# Mutating a minibinder against a cytochrome c domain-containing protein

The target was a cytochrome c domain-containing protein from Alphaproteobacteria.

Target sequence: MRKASLLLLFLLSACQAPAPPDRFRATGETIAMSGGDAGAEAACFTCHGLQGEGDGRDAPRLAGLDAGYLHRQLDDYANGRREHAAMREIARKLGDGDRSKVSAFYAAIRPAAWPVEAGSPTGARLYDEGDPARGLPSCASCHGVGGVGDAANPPLAGQSAAYIAGQLRAWREAKRNNDPLGEMRRVSRLLSDAELAAVSRHAASFPPHPPEARATSPAARRADPRNDVSEPRPRAAGSSRRGE

Starting binder sequence: MSLLDEDSIYKVSFLFKEDGKVIKAFTGLVTYKNLEQLVNYPGVEILSIENLSLKNKPIPDVSEVIKILKKKKEE

A model of the two together, with the target as the first chain:
């Protein structure tokens, strides 16, 4: 009976391809696709998409956002500084290393064009000029002309209007408390409901920008003295096993 | 008999491969948009698809579903 010997030889002939050059990015992909150690219910793509485009509603675009910003949002969901039941569950199941890896994965994705809706004259004025009479600063002074953002201030360009409006309401209602100087809470409290909706729609109407545009903005140059990123070295724990 | 309905929820199983090596597996519920993205994602191999929104459930030919979703994306 020689049938068993041939099967073992075939299994051993499946040699591994060379390790990928960016193991940090590859691990981020598996977290986005499978949830990693958080399990399938925490797979990021089911709500945010594999290209990080979001759902056009409450699940925001993640593609092209700053990796540090994304990581800080996961930390703040887990610690309750940013309230959201589903994202809290997901974030609490991800260790710090895994939060960093999935953040880097989405940050490296070039955002696709988002369907552009017409803005409003009220939204444009509030975004570009603010309202000095009531102490409302322009949105552009932090989030950039055209919603480009920087390392500290997320881009708004091409972000879902419903998401932006929902976040301004969450700031106003103290359900989101992760603005270091309370600046977004103050801004959100100065807007009427109509103004909040108008400025959210206007910011959402900007075309999304690639990550490189954020790194070269005047605000990004002031906020981030380093823009050069080397490949991370992979950590050996649980990697590169013959577990087929 | 429609294999794909844009409003349905699907149960999918797939493998994610890198350089021919299986890195991760997924079994779970996805939307039509999720399924379309998976089919077009490098390194993903779809193992099974089940439409959970339709009571009459023909077993889909996975290769035919993949062909449809790739054609819709390309042109």
């Amino acid at each position: 009976m020689r049938k068993a010997s041939l099967l073992l030889l075939f299994l051993l002939s499946a040699c591994q391809a060379p390790a990928p050059p960016d193991r940090f990015r590859a691990t981020g992909e598996t977290i986005a696709m499978s949830g990693g150690d958080a399990g399938a219910e925490a797979a990021c793509f089911t709500c945010h998409g594999l290209q990080g485009e979001g759902d056009g509603r409450d699940a925001p675009r993640l593609a092209g956002l700053d990796a540090g910003y994304l990581h800080r949002q996961l930390d703040d969901y887990a610690n309750g500084r940013r309230e959201h039941a589903a994202m809290r569950e997901i974030a609490r199941k991800l260790g710090d290393g895994d939060r960093s890896k999935v953040s880097a994965f989405y940050a490296a994705i070039r955002p696709a064009a988002w369907p552009v809706e017409a803005g409003s004259p009220t939204g444009a004025r509030l975004y570009d000029e603010g309202d000095p009479a009531r102490g409302l600063p322009s949105c552009a002074s932090c989030h950039g002309v055209g919603g480009v953002g920087d390392a500290a201030n997320p881009p708004l360009a091409g972000q879902s209007a419903a998401y932006i409006a929902g976040q301004l309401r969450a700031w106003r209602e103290a359900k989101r408390n992760n603005d270091p100087l309370g600046e977004m809470r103050r801004v959100s409290r100065l807007l009427s409901d109509a103004e909040l909706a108008a400025v959210s729609r206007h910011a959402a109407s900007f075309p999304p920008h690639p990550p490189e545009a954020r790194a070269t903005s005047p605000a990004a140059r002031r906020a981030d003295p380093r823009n050069d990123v080397s490949e991370p070295r992979p950590r050996a724990a649980g990697s590169s096993r013959r577990g087929e | 008999m429609s294999l794909l309905d844009e409003d349905s929820i699907y149960k999918v199983s797939f493998l994610f491969k890198e350089d021919g090596k299986v890195i991760k597996a997924f079994t779970g519920l996805v939307t039509y948009k999720n399924l379309e993205q998976l089919v077009n994602y490098p390194g993903v191999e779809i193992l099974s698809i089940e439409n959970l929104s339709l009571k009459n459930k023909p077993i889909p030919d996975v290769s035919e579903v993949i062909k449809i979703l790739k054609k819709k994306k390309e042109e």

All structures and binding effects described here were predicted by computation, not measured in a laboratory.

## 1. Lys24 to Gly

The first variant replaced Lys24, in the binder's second strand, with Gly. The starting binder could not be placed reliably on the target, so the lysine had no assignable contacts. The predicted effect on binding was highly favorable, and this variant became the parent sequence.

Gly24 only grazed target Phe24 and Ser34. Removing a long, charged side chain may have let the strand settle against the target.

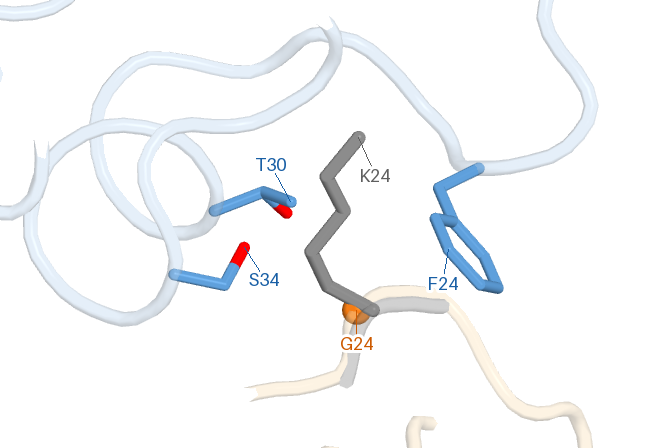
Lys24 to Gly with target Phe24, Thr30 and Ser34, the old binder overlaid on the new pose (old side chain gray, new orange, target residues blue). In every panel, a dashed line is a polar contact in that particular model; the text follows the consensus of the predictions, so the two can differ.

## 2. Phe26 to Leu

Binder Phe26, in the same strand, packed against target Ser34, Ala40, Ala43, Phe45 and Thr46. With Leu there, the predicted binding outlook was strongly negative, and the parent sequence was kept.

The variant had no dependable pose. Leucine is also hydrophobic, but probably could not replace the broad, flat face of the ring.

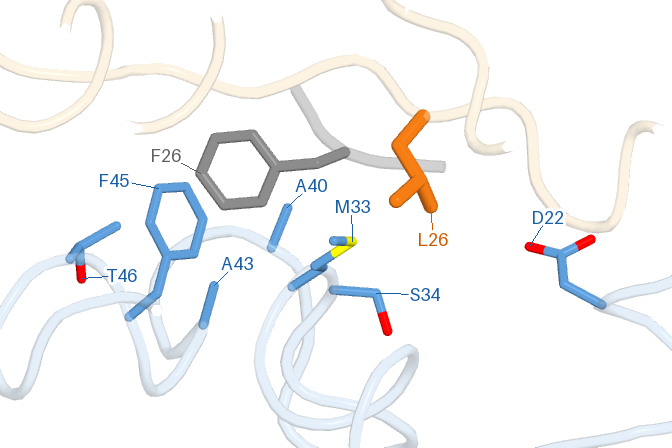
Phe26 to Leu with target Asp22, Met33, Ser34, Ala40, Ala43, Phe45 and Thr46.

## 3. Gly28 to Asn

Farther along that strand, binder Gly28 made no lasting contact with the target. Once it was mutated to Asn, the binder was predicted to bind more tightly, and this variant became the parent sequence.

The pose shifted, and Asn28 hydrogen-bonded to the backbone of target Met33 and Ala40 while packing against Phe45. Its small amide apparently satisfied backbone groups that glycine could not reach.

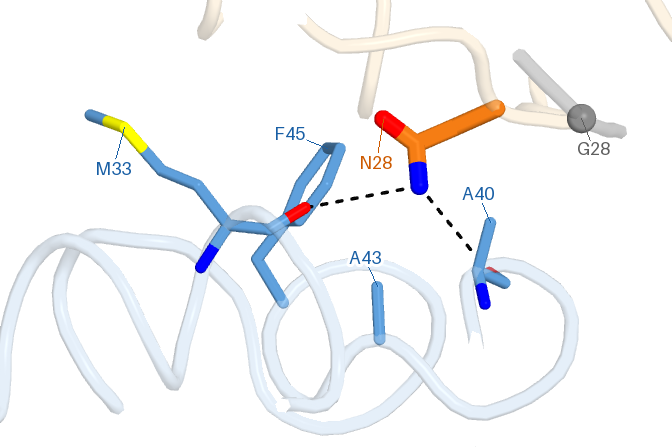
Gly28 to Asn with target Met33, Ala40, Ala43 and Phe45.

## 4. Phe14 to Trp

Phe14, in the binder's first strand, rested on target Met33. Following its mutation to Trp, the modelled complex was less stable, so Phe stayed.

Trp14 reached both Met33 and Phe45, and binder Glu18 gained a salt bridge with target Arg25. However, binder Asn28 lost its hydrogen bond to the Met33 backbone. The larger ring may have disturbed a bond worth more than the added contacts.

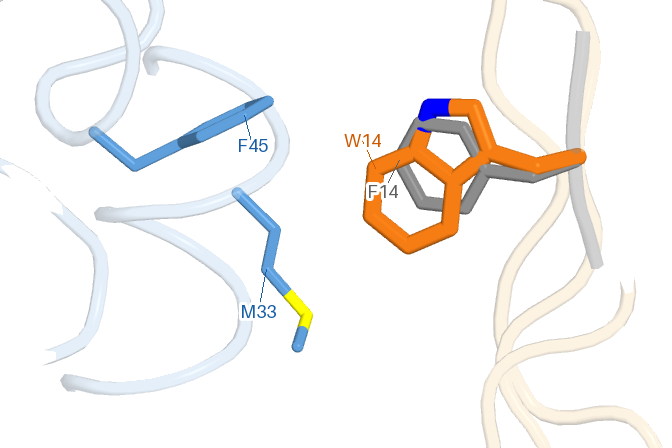
Phe14 to Trp with target Met33 and Phe45, the old binder overlaid on the new pose.

## 5. Asn28 to Leu

This variant put Leu in place of binder Asn28, which bonded to the backbone of target Met33 and Ala40 and touched Phe45. The computed effect on binding was very unfavorable, and Asn was retained.

No reliable pose emerged. Leucine is about the size of asparagine, but its side chain cannot hydrogen-bond, so it probably left those backbone groups without partners.

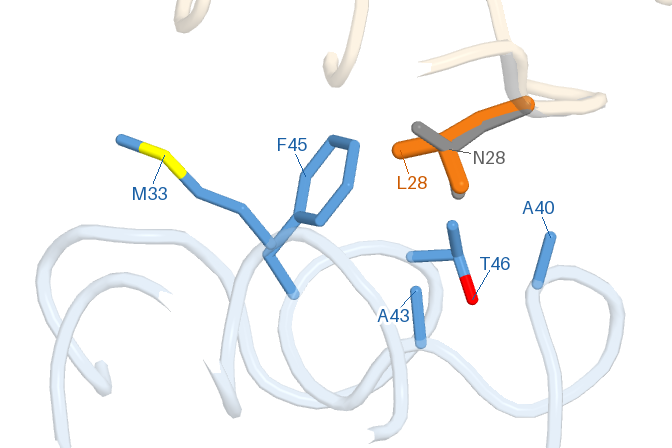
Asn28 to Leu with target Met33, Ala40, Ala43, Phe45 and Thr46, the variant overlaid on the earlier design's pose.

## 6. Phe16 to Leu and Ile66 to Val

Binder Phe16, in the first strand, packed against target Glu29, Thr30, Met33 and Arg222, while Ile66, in the binder's second helix, had no persistent target contact. For Phe16 to Leu together with Ile66 to Val, the predicted outlook was positive, and both entered the parent sequence.

Leu16 kept only Glu29 and Met33, Val66 stayed off the interface, and binder Glu18 gained packing against target Pro218. A smaller residue at 16 may have eased the fit, but neither mutation was tested alone, so neither could be credited.

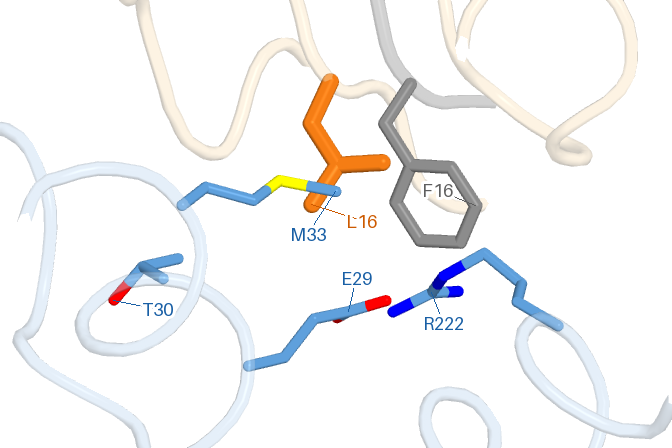
Phe16 to Leu with target Glu29, Thr30, Met33 and Arg222.

## 7. Lys71 to Arg

Lys71, in a loop near the binder's end, lay against target Val229 and Ser230. With Arg in its place, the binder was expected to bind about as before, and the mutation was not carried forward.

Arg71 kept both contacts and added a salt bridge with target Asp228. Salt bridges between loops are often exposed to water, which may explain why this one added little.

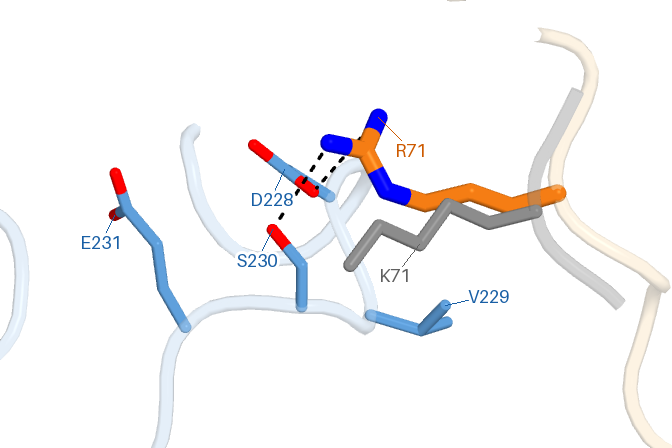
Lys71 to Arg with target Asp228, Val229, Ser230 and Glu231.

## 8. Leu15 to Ser

Binder Leu15, in the first strand, had no regular contact with the target. Following its mutation to Ser, the predicted complex was about equally stable, and the parent sequence stood.

Ser15 also stayed clear of the target, which probably explained the tolerance. New packing of binder Phe14 on target Phe45, and binder Asn40 on target Val229, brought no evident benefit.

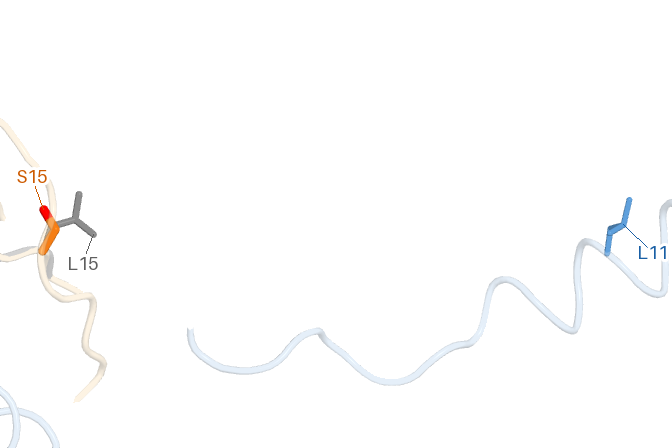
Leu15 to Ser with target Leu11.

## 9. Tyr41 to Ile

Tyr41, in the loop after the binder's first helix, hydrogen-bonded to target Glu29 and packed against Glu29, Met33, Leu50, Arg222 and Ala223. The predicted effect of mutating it to Ile was severely unfavorable, so Tyr remained.

The variant could not be positioned with confidence. Isoleucine lacks both the ring and the hydroxyl, and likely could not span target residues drawn from such distant parts of the chain.

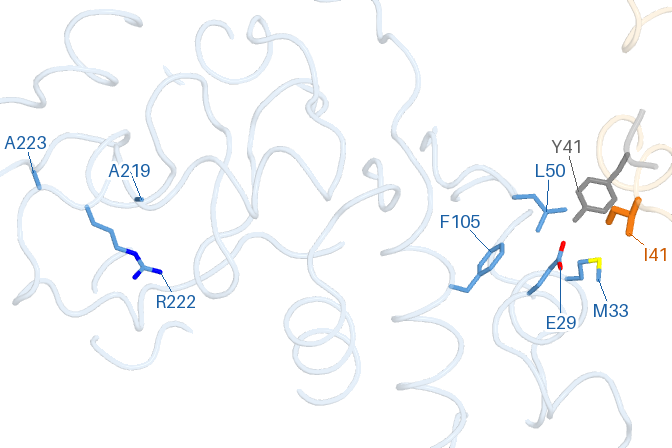
Tyr41 to Ile with target Glu29, Met33, Leu50, Phe105, Ala219, Arg222 and Ala223.

## 10. Phe26 to Arg

In the current parent sequence, binder Phe26 sat against target Thr30, Met33 and Ser34. With Arg there, the computed binding outlook was sharply negative, and the mutation was dropped.

In a shifted pose, Arg26 formed a salt bridge with target Asp22, hydrogen-bonded to the Ser34 backbone and packed against Phe24, Ser34 and Ala40. Binder Phe14 and Leu16 picked up target Phe24, but Leu16 lost Glu29, and binder Glu18 lost both Pro218 and its salt bridge with Arg222. Together with the Leu variant, this suggested that the aromatic ring helped hold the binder's orientation.

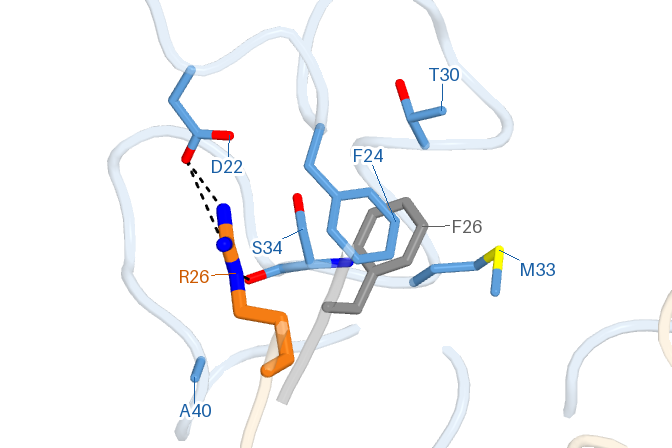
Phe26 to Arg with target Asp22, Phe24, Thr30, Met33, Ser34 and Ala40.

## 11. Leu29 to Ile

Binder Leu29, in the second strand, only brushed target Thr46. Once it became Ile, the binder was predicted to bind much as before, and Leu was kept.

Ile29 made the same faint contact, so side-chain branching seemed to matter little here.

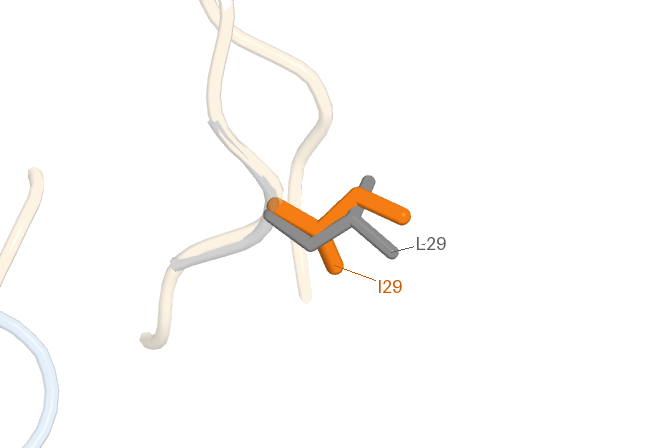
Leu29 to Ile, with no target residue close enough to draw.

## 12. Leu29 to Val

The same binder residue, with its light touch on target Thr46, was next shortened to Val. The modelled complex was about as stable, and the parent sequence did not change.

Although the pose shifted, Val29 still just reached Thr46. All three aliphatic residues appeared interchangeable at this marginal position.

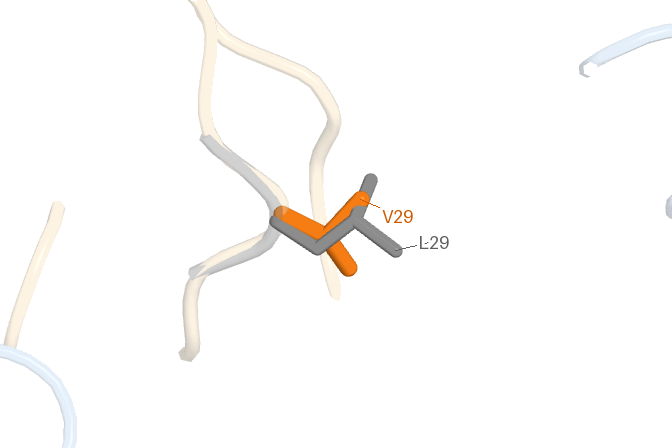
Leu29 to Val, the old binder overlaid on the new pose, with no target residue close enough to draw.

## 13. Leu15 to Phe and Leu16 to Ile

In the binder's first strand, Leu15 lacked a stable target contact and Leu16 packed against target Glu29 and Met33. Mutating Leu15 to Phe and Leu16 to Ile had a strongly unfavorable predicted effect, and neither was kept.

Phe15 remained off the target and Ile16 touched the same two residues. Elsewhere, binder Gln37 gained packing on target Gly49, while binder Lys33 lost its salt bridge with target Glu53. That loss may have contributed, but the contacts did not explain so large a drop or single out either mutation.

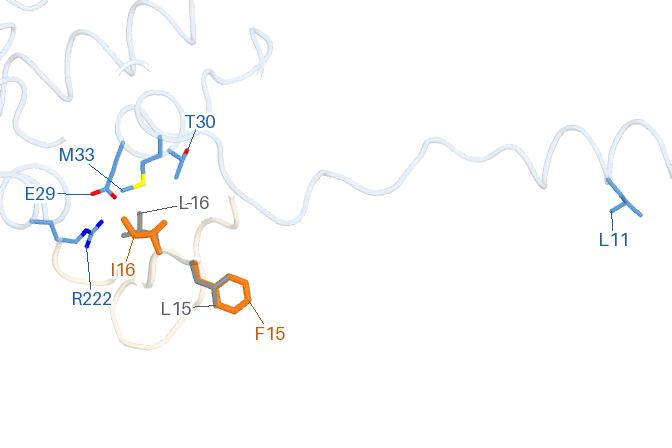
Leu16 to Ile and Leu15 to Phe with target Leu11, Glu29, Thr30, Met33 and Arg222.

## 14. Gln37 to Glu

Gln37, in the binder's first helix, packed against target Leu50 and hydrogen-bonded to Glu53. With Glu substituted, the predicted binding outlook was negative, so Gln stayed.

Glu37 still packed against Leu50 and bonded to its backbone, but placed a negative charge beside Glu53. Binder Glu18 likewise sat near target Glu29 and lost Pro218. Binder Tyr41 lost target Arg222 and Ala223, although it and binder Pro42 gained Ala219. Charge repulsion was the likely cause.

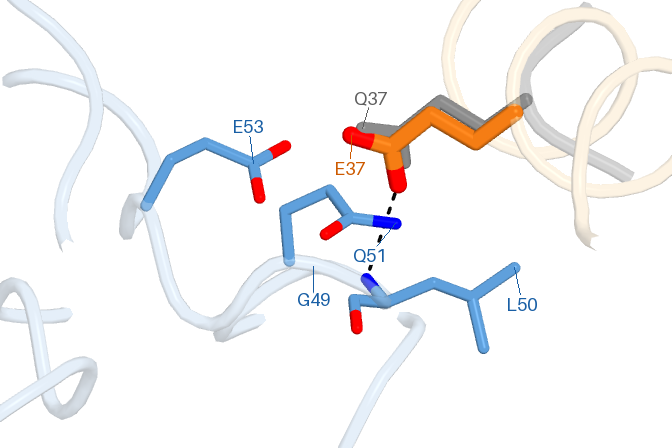
Gln37 to Glu with target Gly49, Leu50, Gln51 and Glu53.

## 15. Gly24 to Val and Asn40 to Val

Binder Gly24 grazed target Phe24, and Asn40, in the binder's first helix, lightly touched target Asp228. Once both were mutated to Val, the binder was predicted to bind far more loosely, and the parent sequence was retained.

The pose shifted, leaving Val24 brushing target Thr30 and Val40 without a consistent contact. Binder Val22 and Ala25 lost target Phe24, and binder Glu18 lost Pro218. A side chain at 24 may have displaced the strand, as suspected for lysine, but the mutation at 40 could also have contributed.

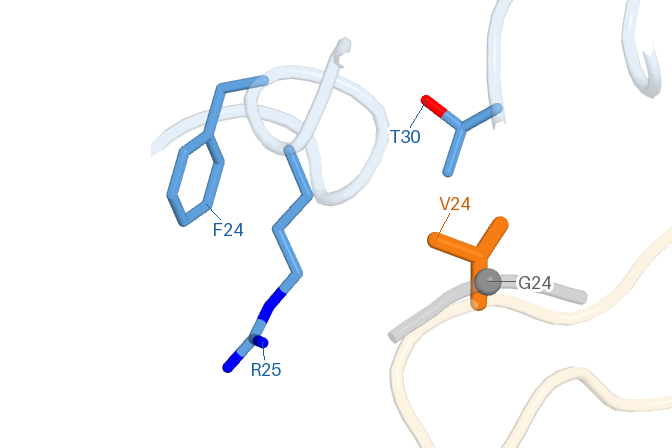
Gly24 to Val with target Phe24, Arg25 and Thr30.

## What the predictions favor against this target

The best design was variant 6, which carried Lys24 to Gly, Gly28 to Asn, Phe16 to Leu and Ile66 to Val. It had a confidently modelled interface and far better predicted binding than the start.

Final binder sequence: MSLLDEDSIYKVSFLLKEDGKVIGAFTNLVTYKNLEQLVNYPGVEILSIENLSLKNKPIPDVSEVVKILKKKKEE

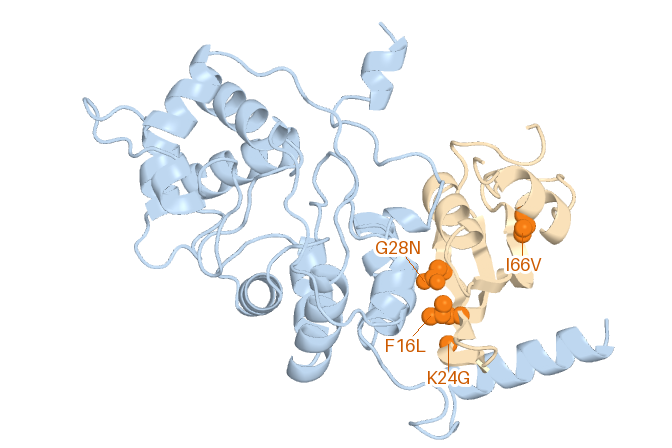
The final complex, with the target pale blue, the binder pale orange and side chains that differ from the start as orange spheres.

The predictions favored a binder that surrounded target Met33 with Phe14, Leu16, Phe26 and Tyr41, and covered target Phe45 and Leu50 with nonpolar residues such as Val30 and Leu38. They preferred aromatic rings at binder positions 26 and 41, and Gly at 24, beside the Val22 and Ala25 that packed on target Phe24. Among the polar contacts, they favored a small amide at 28 for the target's backbone and a neutral amide at 37 for Glu53. Binder Asn34 also bonded to the backbone of target Thr46, and salt bridges joined binder Glu18 to target Arg222 and binder Lys33 to target Glu53.

The predictions disfavored losing the ring at 26 or 41, enlarging Phe14, making position 28 hydrophobic, and putting an acid near target Glu53. Conservative changes at 29 and 71 made little difference, and extra contacts tended not to help when established ones were lost.